Reshaping a minibinder against a phage GroES protein

An isoleucine on a loop offers a greasy foothold on this target, a GroES family chaperonin protein from an uncultured Caudovirales phage.

Target sequence: MLINKNTVASGDIACFKLVNGDEIVAKVVELLGDGFLVNRPCTVIPSQQGLGLMQSLISADINTNITLSKSHVIMYAPVITDIENHYIRTTTGIQPAKSGIIT

Starting 90-residue minibinder: GAARRRRLRLSPEHLRQMARKFRFNIDVFRDAAGGDMSPAERRRFERLVERHRREARRLLRIAEAQGSPLAREFRSQERALTALLREVRQ

The two are predicted to dock like this:
Amino acid sequence: MLINKNTVASGDIACFKLVNGDEIVAKVVELLGDGFLVNRPCTVIPSQQGLGLMQSLISADINTNITLSKSHVIMYAPVITDIENHYIRTTTGIQPAKSGIIT
Amino acid sequence: GAARRRRLRLSPEHLRQMARKFRFNIDVFRDAAGGDMSPAERRRFERLVERHRREARRLLRIAEAQGSPLAREFRSQERALTALLREVRQ
């Protein structure tokens, strides 16, 4: 338990409230000066079973690290344990593509 | 190179990955549509489903142009997203 942290660290599963009102959950790969490098972002939506996590990016390779600019993040925090477990279960069943996009 | 094809080409593996992501997200949308949503949640849900429908239509066109068997799946996904929009707008 990270009692003394109000921020995220590399390796955390964190939620990010975006300026467009969306909330995403992602694994933090690296803290950047003006943002975050994250992996496998999921967008939060309502669910009959609580919280639904959908794939945020369709066209990106699933293992590609994504930059979140701090200018587009209103607030962020590590997720609670139940959400972390849900995220891990959700993301471990999806396999990366072997070839890149040709264009 | 100036002599490039104009049309986007996607590898079969990437088409399969995108089809799986759409299938996954449609299941999440169906679950959400079965529950109660506030007016604000419904408007946001509608925008998300509409964006997915536009993307599915684009991928359908790409798959058709490439002769991919996944064209049938993207067509089915576009139809499912259209049905969800009708439900949420009622």

That isoleucine is target Ile58. The binder's first helix lies across it and a neighbouring strand bearing target Met54 and Gln55, while the second helix also reaches Met54. All structures and outcomes here are computed, and none comes from an experiment. Each variant is built on, and compared with, the best design so far, called the incumbent. Every swap is in the binder.

1. Binder Gln17 touches target Ile62, while binder Lys21 lies against target Gln55, Ile58 and Ile62 and hydrogen-bonds to the backbone of Leu57 and Ala60. Which way does Q17R+K21H move binding? Prediction: sharply downward. No reliable pose emerges. Histidine may be too short to reach that backbone, though either swap could be responsible.

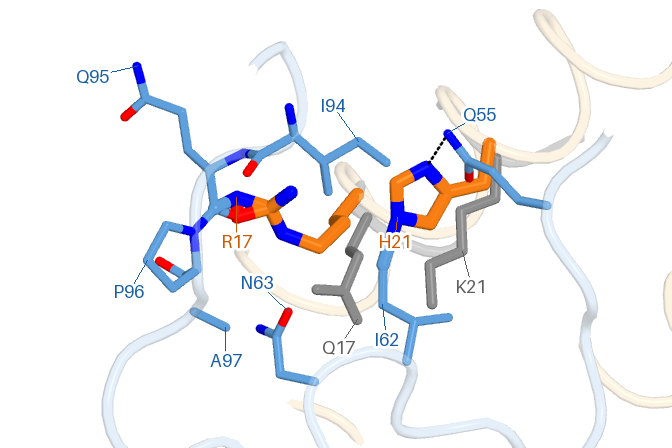
Q17R+K21H near target Gln55, Ile62 and Ile94, with old side chains gray, new ones orange and target residues blue. The close-ups each come from a single predicted structure, whose polar contacts are dashed; the description keeps to bonds found in a majority of the models.

2. Binder Arg9 sits in a loop without lasting target contact, unlike the closely engaged Lys21. Would R9F+K21E hurt the binder's grip? Prediction: yes, binding weakens. The binder cannot be placed with confidence. Glutamate cannot donate hydrogen bonds to backbone carbonyls as lysine can, which makes it the likelier cause.

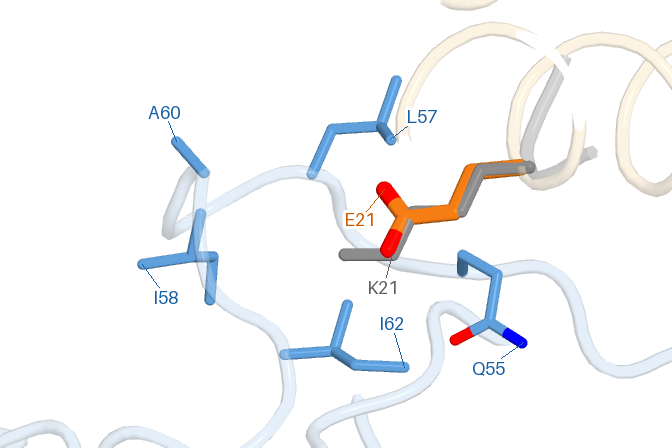
K21E beside target Gln55, Leu57, Ile58, Ala60 and Ile62.

3. Binder Ala32 grazes target Ile45 and Pro46, and binder Arg58, on the second helix, has no steady partner. If the binder carried A32L+R58S, would binding get stronger? Prediction: no, it would weaken instead. Leucine might crowd the target, but there is no dependable pose to confirm this.

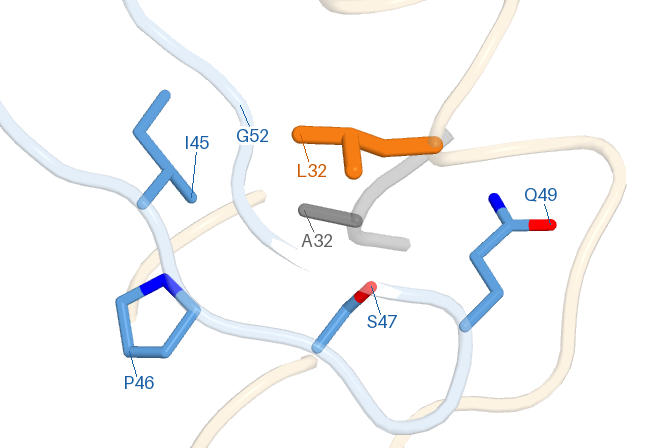
A32L beside target Ile45, Pro46 and Ser47.

4. R9K+K21R exchanges one positive side chain for another at both the binder's unengaged Arg9 and its backbone-bonding Lys21. Is this variant stronger than the incumbent? Prediction: no, equivalent, so the starting design stays. Arg21 keeps lysine's packing partners and bonds to the backbone of target Ile58 and Ala60. A long, positive hydrogen-bond donor seems to suit this loop.

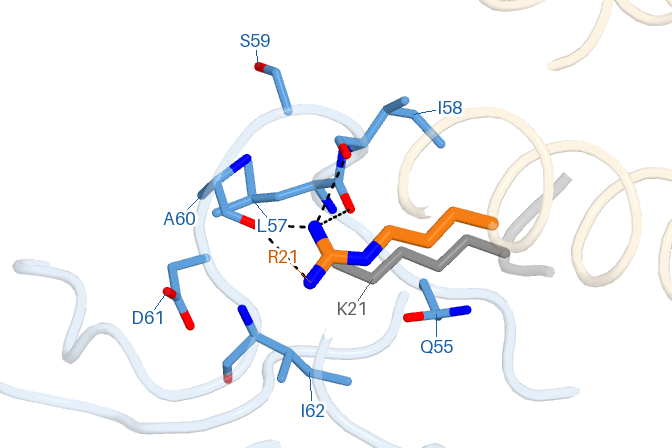
K21R beside target Gln55, Ile58, Ala60 and Ile62.

5. On the first helix, Met18 rests on target Ile58, and Phe29 on target Ile45 and Met54. What is the effect of M18L+F29Y? Prediction: strongly unfavourable. No convincing complex forms. Leucine's branching or tyrosine's added hydroxyl may fit these nonpolar contacts poorly, but their effects cannot be separated.

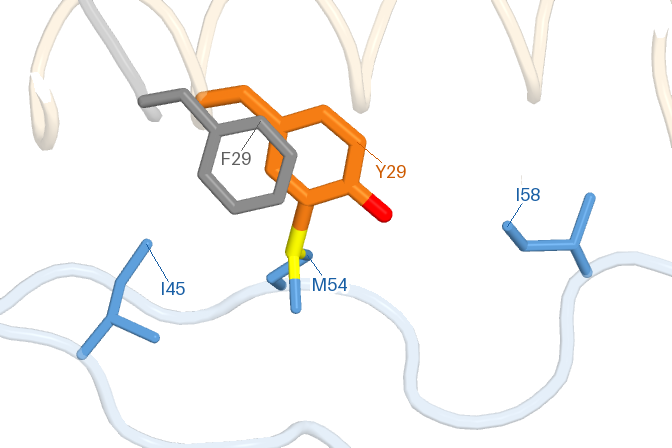
F29Y beside target Ile45, Met54 and Ile58.

6. Binder Phe22 also leans on target Ile58, while binder Gly34 only brushes target Gln48. In which direction does F22L+G34L shift binding? Prediction: upward, and this variant becomes the incumbent. Leu22 keeps the Ile58 contact and Leu34 settles against Gln48. Binder Met18, Phe24 and Glu55 gain packing with target Ser59, Ile94 and Ile58, respectively. The smaller residue at 22 may let the helices sit closer, though this pair alone cannot assign credit.

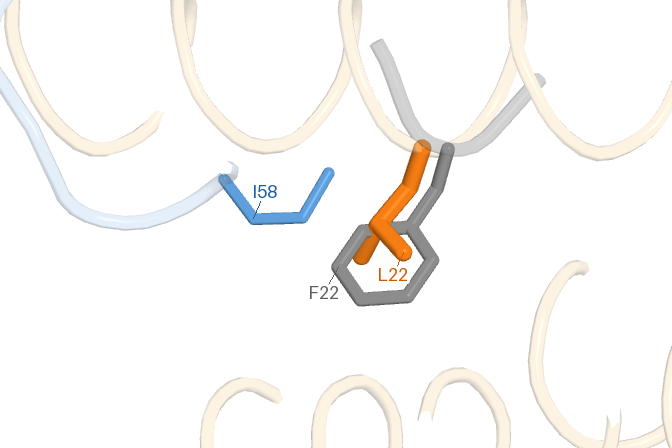
F22L beside target Ile58.

7. Binder Lys21 still holds the target loop's backbone, and the new Leu34 meets target Gln48. Would K21Y+L34E loosen the grip? Prediction: yes, severely. The binder's placement becomes uncertain. A rigid, uncharged ring probably cannot reproduce lysine's bonds, and the glutamate may add to the cost.

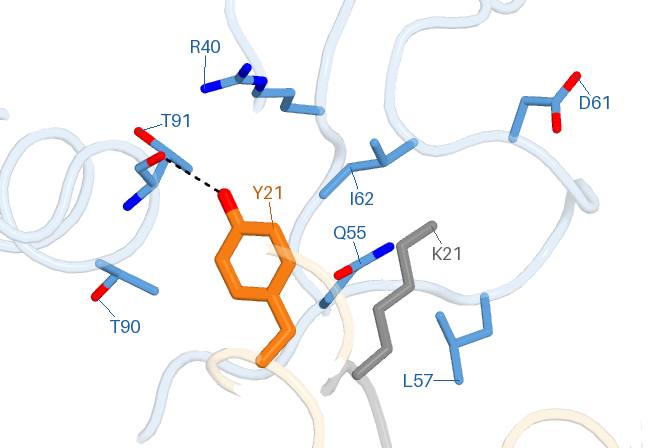
K21Y among target Gln55, Leu57, Asp61, Ile62 and Thr90.

8. One helical turn from loop-binding Lys21, binder Phe24 covers Thr90 and Ile94 on a target helix. Would K21L+F24S strengthen binding? Prediction: no, it would weaken greatly. Leu21 retains only target Gln55, Ser24 scarcely reaches Thr90, and binder Met18 loses target Ile58 and Ser59. Removing backbone bonds and aromatic packing together plausibly explains the drop.

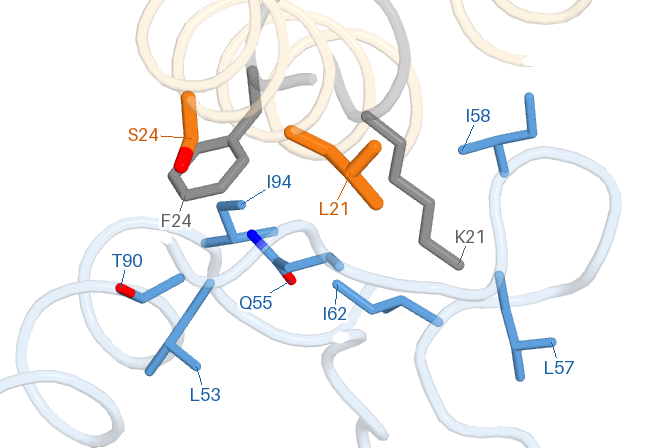
K21L+F24S near target Gln55, Ile58, Thr90 and Ile94.

9. K21G alone removes the side chain that bonds to target Leu57 and Ala60. Does this variant bind more strongly than the incumbent? Prediction: no, more weakly. Gly21 makes only glancing contact with target Gln55 and Ile58, and binder Met18 slips off Ile58. Binder Gln17 shifts its backbone bond from target Ile62 to Ala60, apparently without making up the loss. Here the lysine's contribution is isolated.

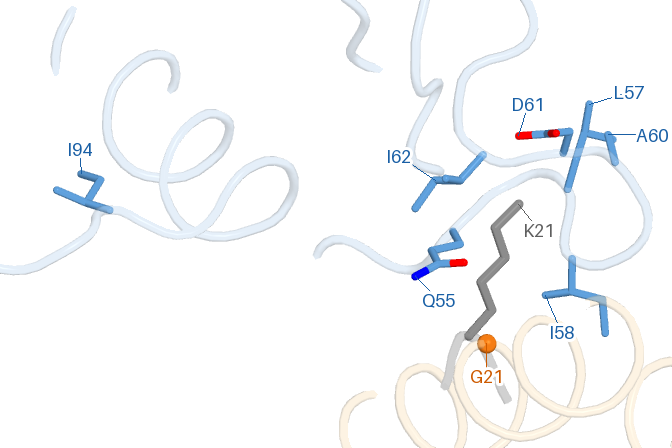
K21G beside target Gln55, Leu57, Ile58 and Ala60.

10. Binder Met18 lies against target Ile58 and Ser59, while binder Arg20 skims target Ile94 and Gln95. How does M18W+R20Q affect binding? Prediction: unfavourably. Trp18 keeps methionine's partners and adds bonds to the backbone of target Ile58 and Ala60, but binder Glu55 loses its packing on Ile58. The bulky ring may displace its neighbour, or losing arginine's charge may matter.

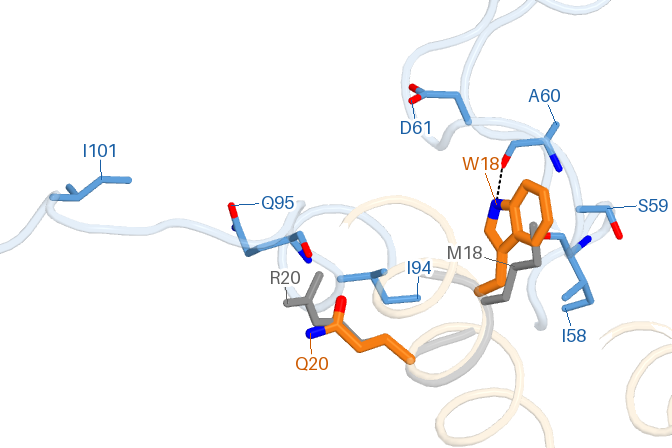
M18W+R20Q near target Ile58, Ser59, Ala60, Ile94 and Gln95.

11. Binder Asn25 nestles against target Met54 and Gln55, bonding to the latter's backbone. Binder Glu55 touches target Ile58 and bonds to Ser59. Which way does binding go with N25L+E55D? Prediction: steeply downward. No trustworthy pose remains. Leucine lacks asparagine's hydrogen-bonding amide and aspartate has less reach than glutamate, so both polar links may suffer.

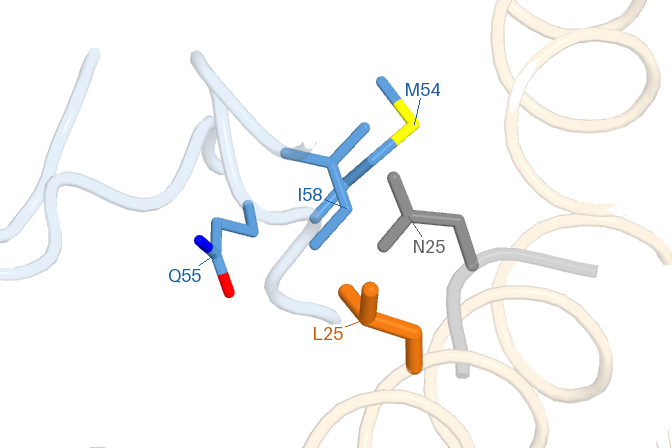
N25L beside target Met54, Gln55 and Ile58.

12. Binder Ser38 lies in the loop between the helices, with no persistent target contact. Would S38T hurt binding? Prediction: no, binding should hold steady, and the incumbent stays. Threonine is equally unengaged, so its extra methyl group presumably has nothing to act on.

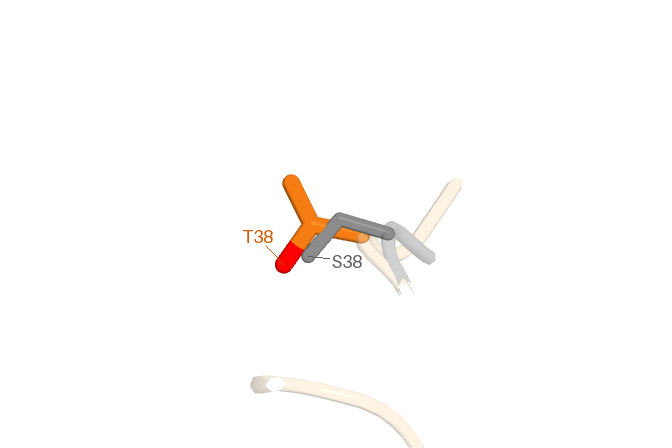
S38T, with no target residue near enough to draw.

13. Binder Gln17 touches target Ile62 and bonds to its backbone, and binder Leu22 sits on target Ile58. With Q17M+L22F, would binding get stronger? Prediction: no, much weaker. Met17 touches target Asp61 instead, without a hydrogen bond. Phe22 still meets Ile58, but binder Glu55 loses both Ile58 and Ser59. The missing backbone bond and the restored ring's bulk could each contribute.

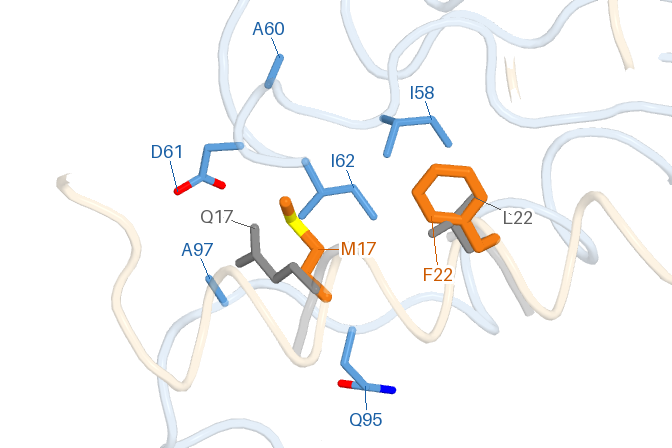
Q17M+L22F near target Ile58, Asp61 and Ile62.

14. Binder Val28, on the first helix, presses against target strand residues Ile45, Leu53 and Met54. Is the V28A variant a stronger binder than the incumbent? Prediction: yes, stronger, and the swap is kept. Alanine hardly touches those residues, yet binder Lys21 gains target Ile94, and binder Asp31 gains packing and a hydrogen bond with target Gln48. Less bulk may let the helix seat better, and alanine also favours helices more than valine does.

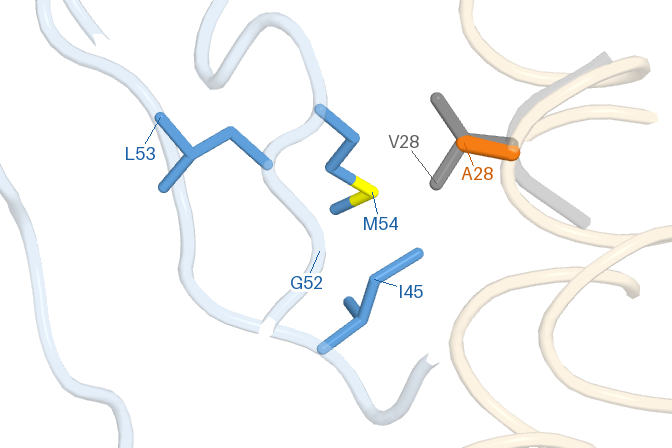
V28A facing target Ile45, Gly52, Leu53 and Met54.

15. Binder Leu34 rests on target Gln48. What is the effect of restoring glycine with L34G? Prediction: neutral, so the incumbent keeps Leu34. Glycine gives up most of that packing, while the backbone of binder Asp31 gains a bond to Gln48. Leucine seems dispensable here, suggesting that F22L supplied the gain in variant 6.

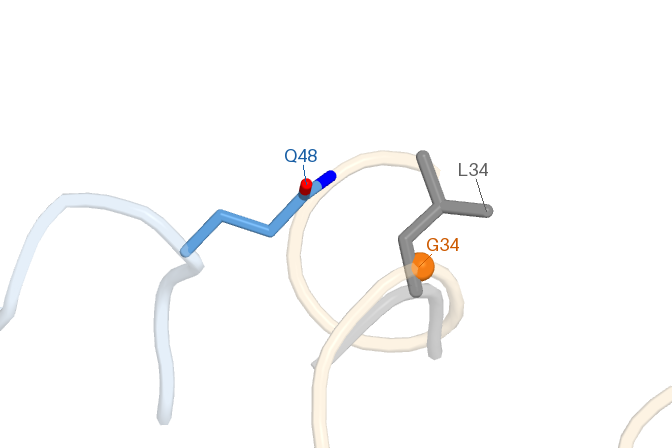
L34G beside target Gln48.

16. Binder Leu22 contacts target Ile58, and binder Asp31 hydrogen-bonds to target Ser47 and Gln48. Would L22Q+D31G harm the grip? Prediction: yes, greatly. Gln22 still reaches Ile58, and Gly31 bonds to Ser47 and Gln48 through its backbone, but binder Lys21, Phe29 and Ala32 lose target Ile94, Ile45 and Pro46, respectively. Glycine may loosen the helix, and polar glutamine may suit isoleucine poorly.

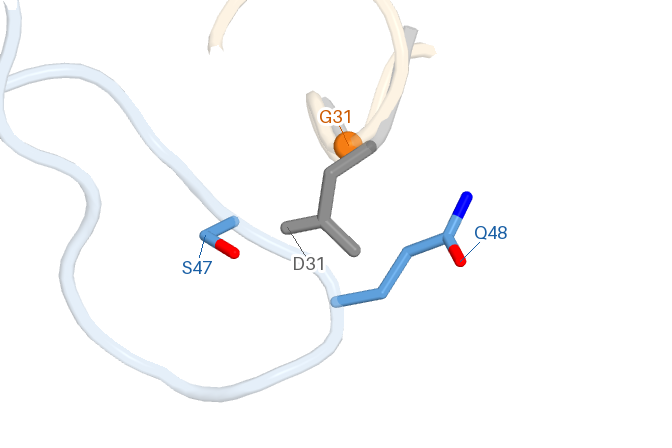
D31G beside target Ser47 and Gln48.

17. Binder Asn25 bonds to the backbone of target Gln55, and binder Leu34 lies on target Gln48. If the binder carried N25Q+L34F, would it bind more tightly? Prediction: no, far more weakly. No clear pose is found. Glutamine keeps the amide, but its extra carbon may misalign the bond. The phenylalanine could also be responsible.

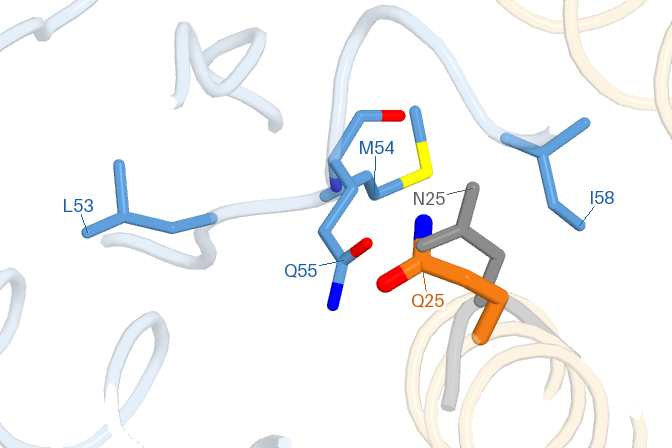
N25Q beside target Leu53, Met54, Gln55 and Ile58.

18. On the second helix, Leu48 touches target Met54, and His52 touches target Met54 and Ile58. Is the L48H+H52N variant stronger than the incumbent? Prediction: yes, and both swaps carry forward. His48 keeps the Met54 contact, while Asn52 nearly withdraws from both partners. Binder Arg44 loses its salt bridge to target Asp22 and its bond to the backbone of target Val44. These contacts do not explain the gain.

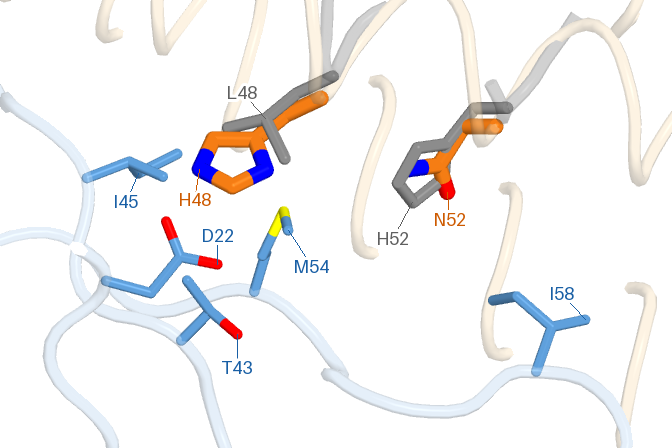
L48H+H52N near target Asp22, Met54 and Ile58.

19. Binder Glu55 lies against target Ile58 and bonds to Ser59, while binder Leu59 just grazes Ile58. How does E55L+L59F affect binding? Prediction: unfavourably. Both new side chains pack against Ile58, but target Ser59 loses its hydrogen bonds from binder positions 55 and 58. The added nonpolar contact apparently does not repay that loss.

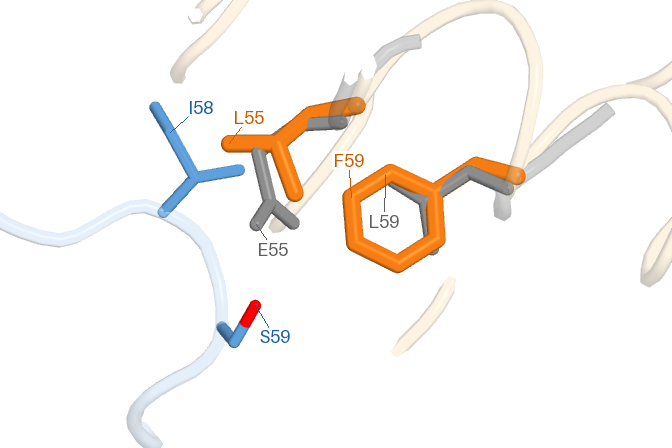
E55L+L59F beside target Ile58 and Ser59.

The best design is variant 18, which carries F22L+V28A+G34L+L48H+H52N and is predicted to bind far better than the start.

Final sequence: GAARRRRLRLSPEHLRQMARKLRFNIDAFRDAALGDMSPAERRRFERHVERNRREARRLLRIAEAQGSPLAREFRSQERALTALLREVRQ

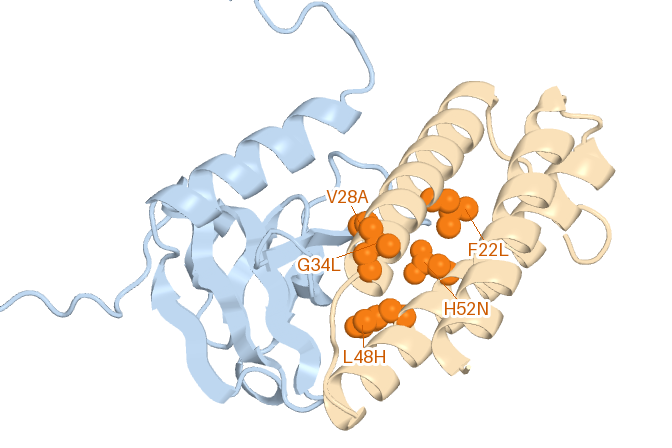
The final complex, with the target pale blue, the binder pale orange and side chains changed from the start as orange spheres.

The predictions favour a first helix that hydrogen-bonds to the target's backbone. The clearest preference is a long, positive donor at binder position 21, either lysine or arginine. Gln17, Asn25 and Asp31 also appear worth keeping, though the evidence comes from paired swaps. Around them, binder Met18 and Leu22 cover target Ile58, Phe24 covers target Thr90 and Ile94, and Phe29 covers target Ile45 and Met54.

Modest size is favoured at binder position 28 and probably at 22, while 34 accepts leucine or glycine. On the second helix, the predictions prefer His48 and Asn52 as a pair, with Glu55 and Arg58 bonding to target Ser59. They argue against trading hydrogen-bonding side chains for greasy ones and, more tentatively, against added bulk at binder positions 18, 29 and 32.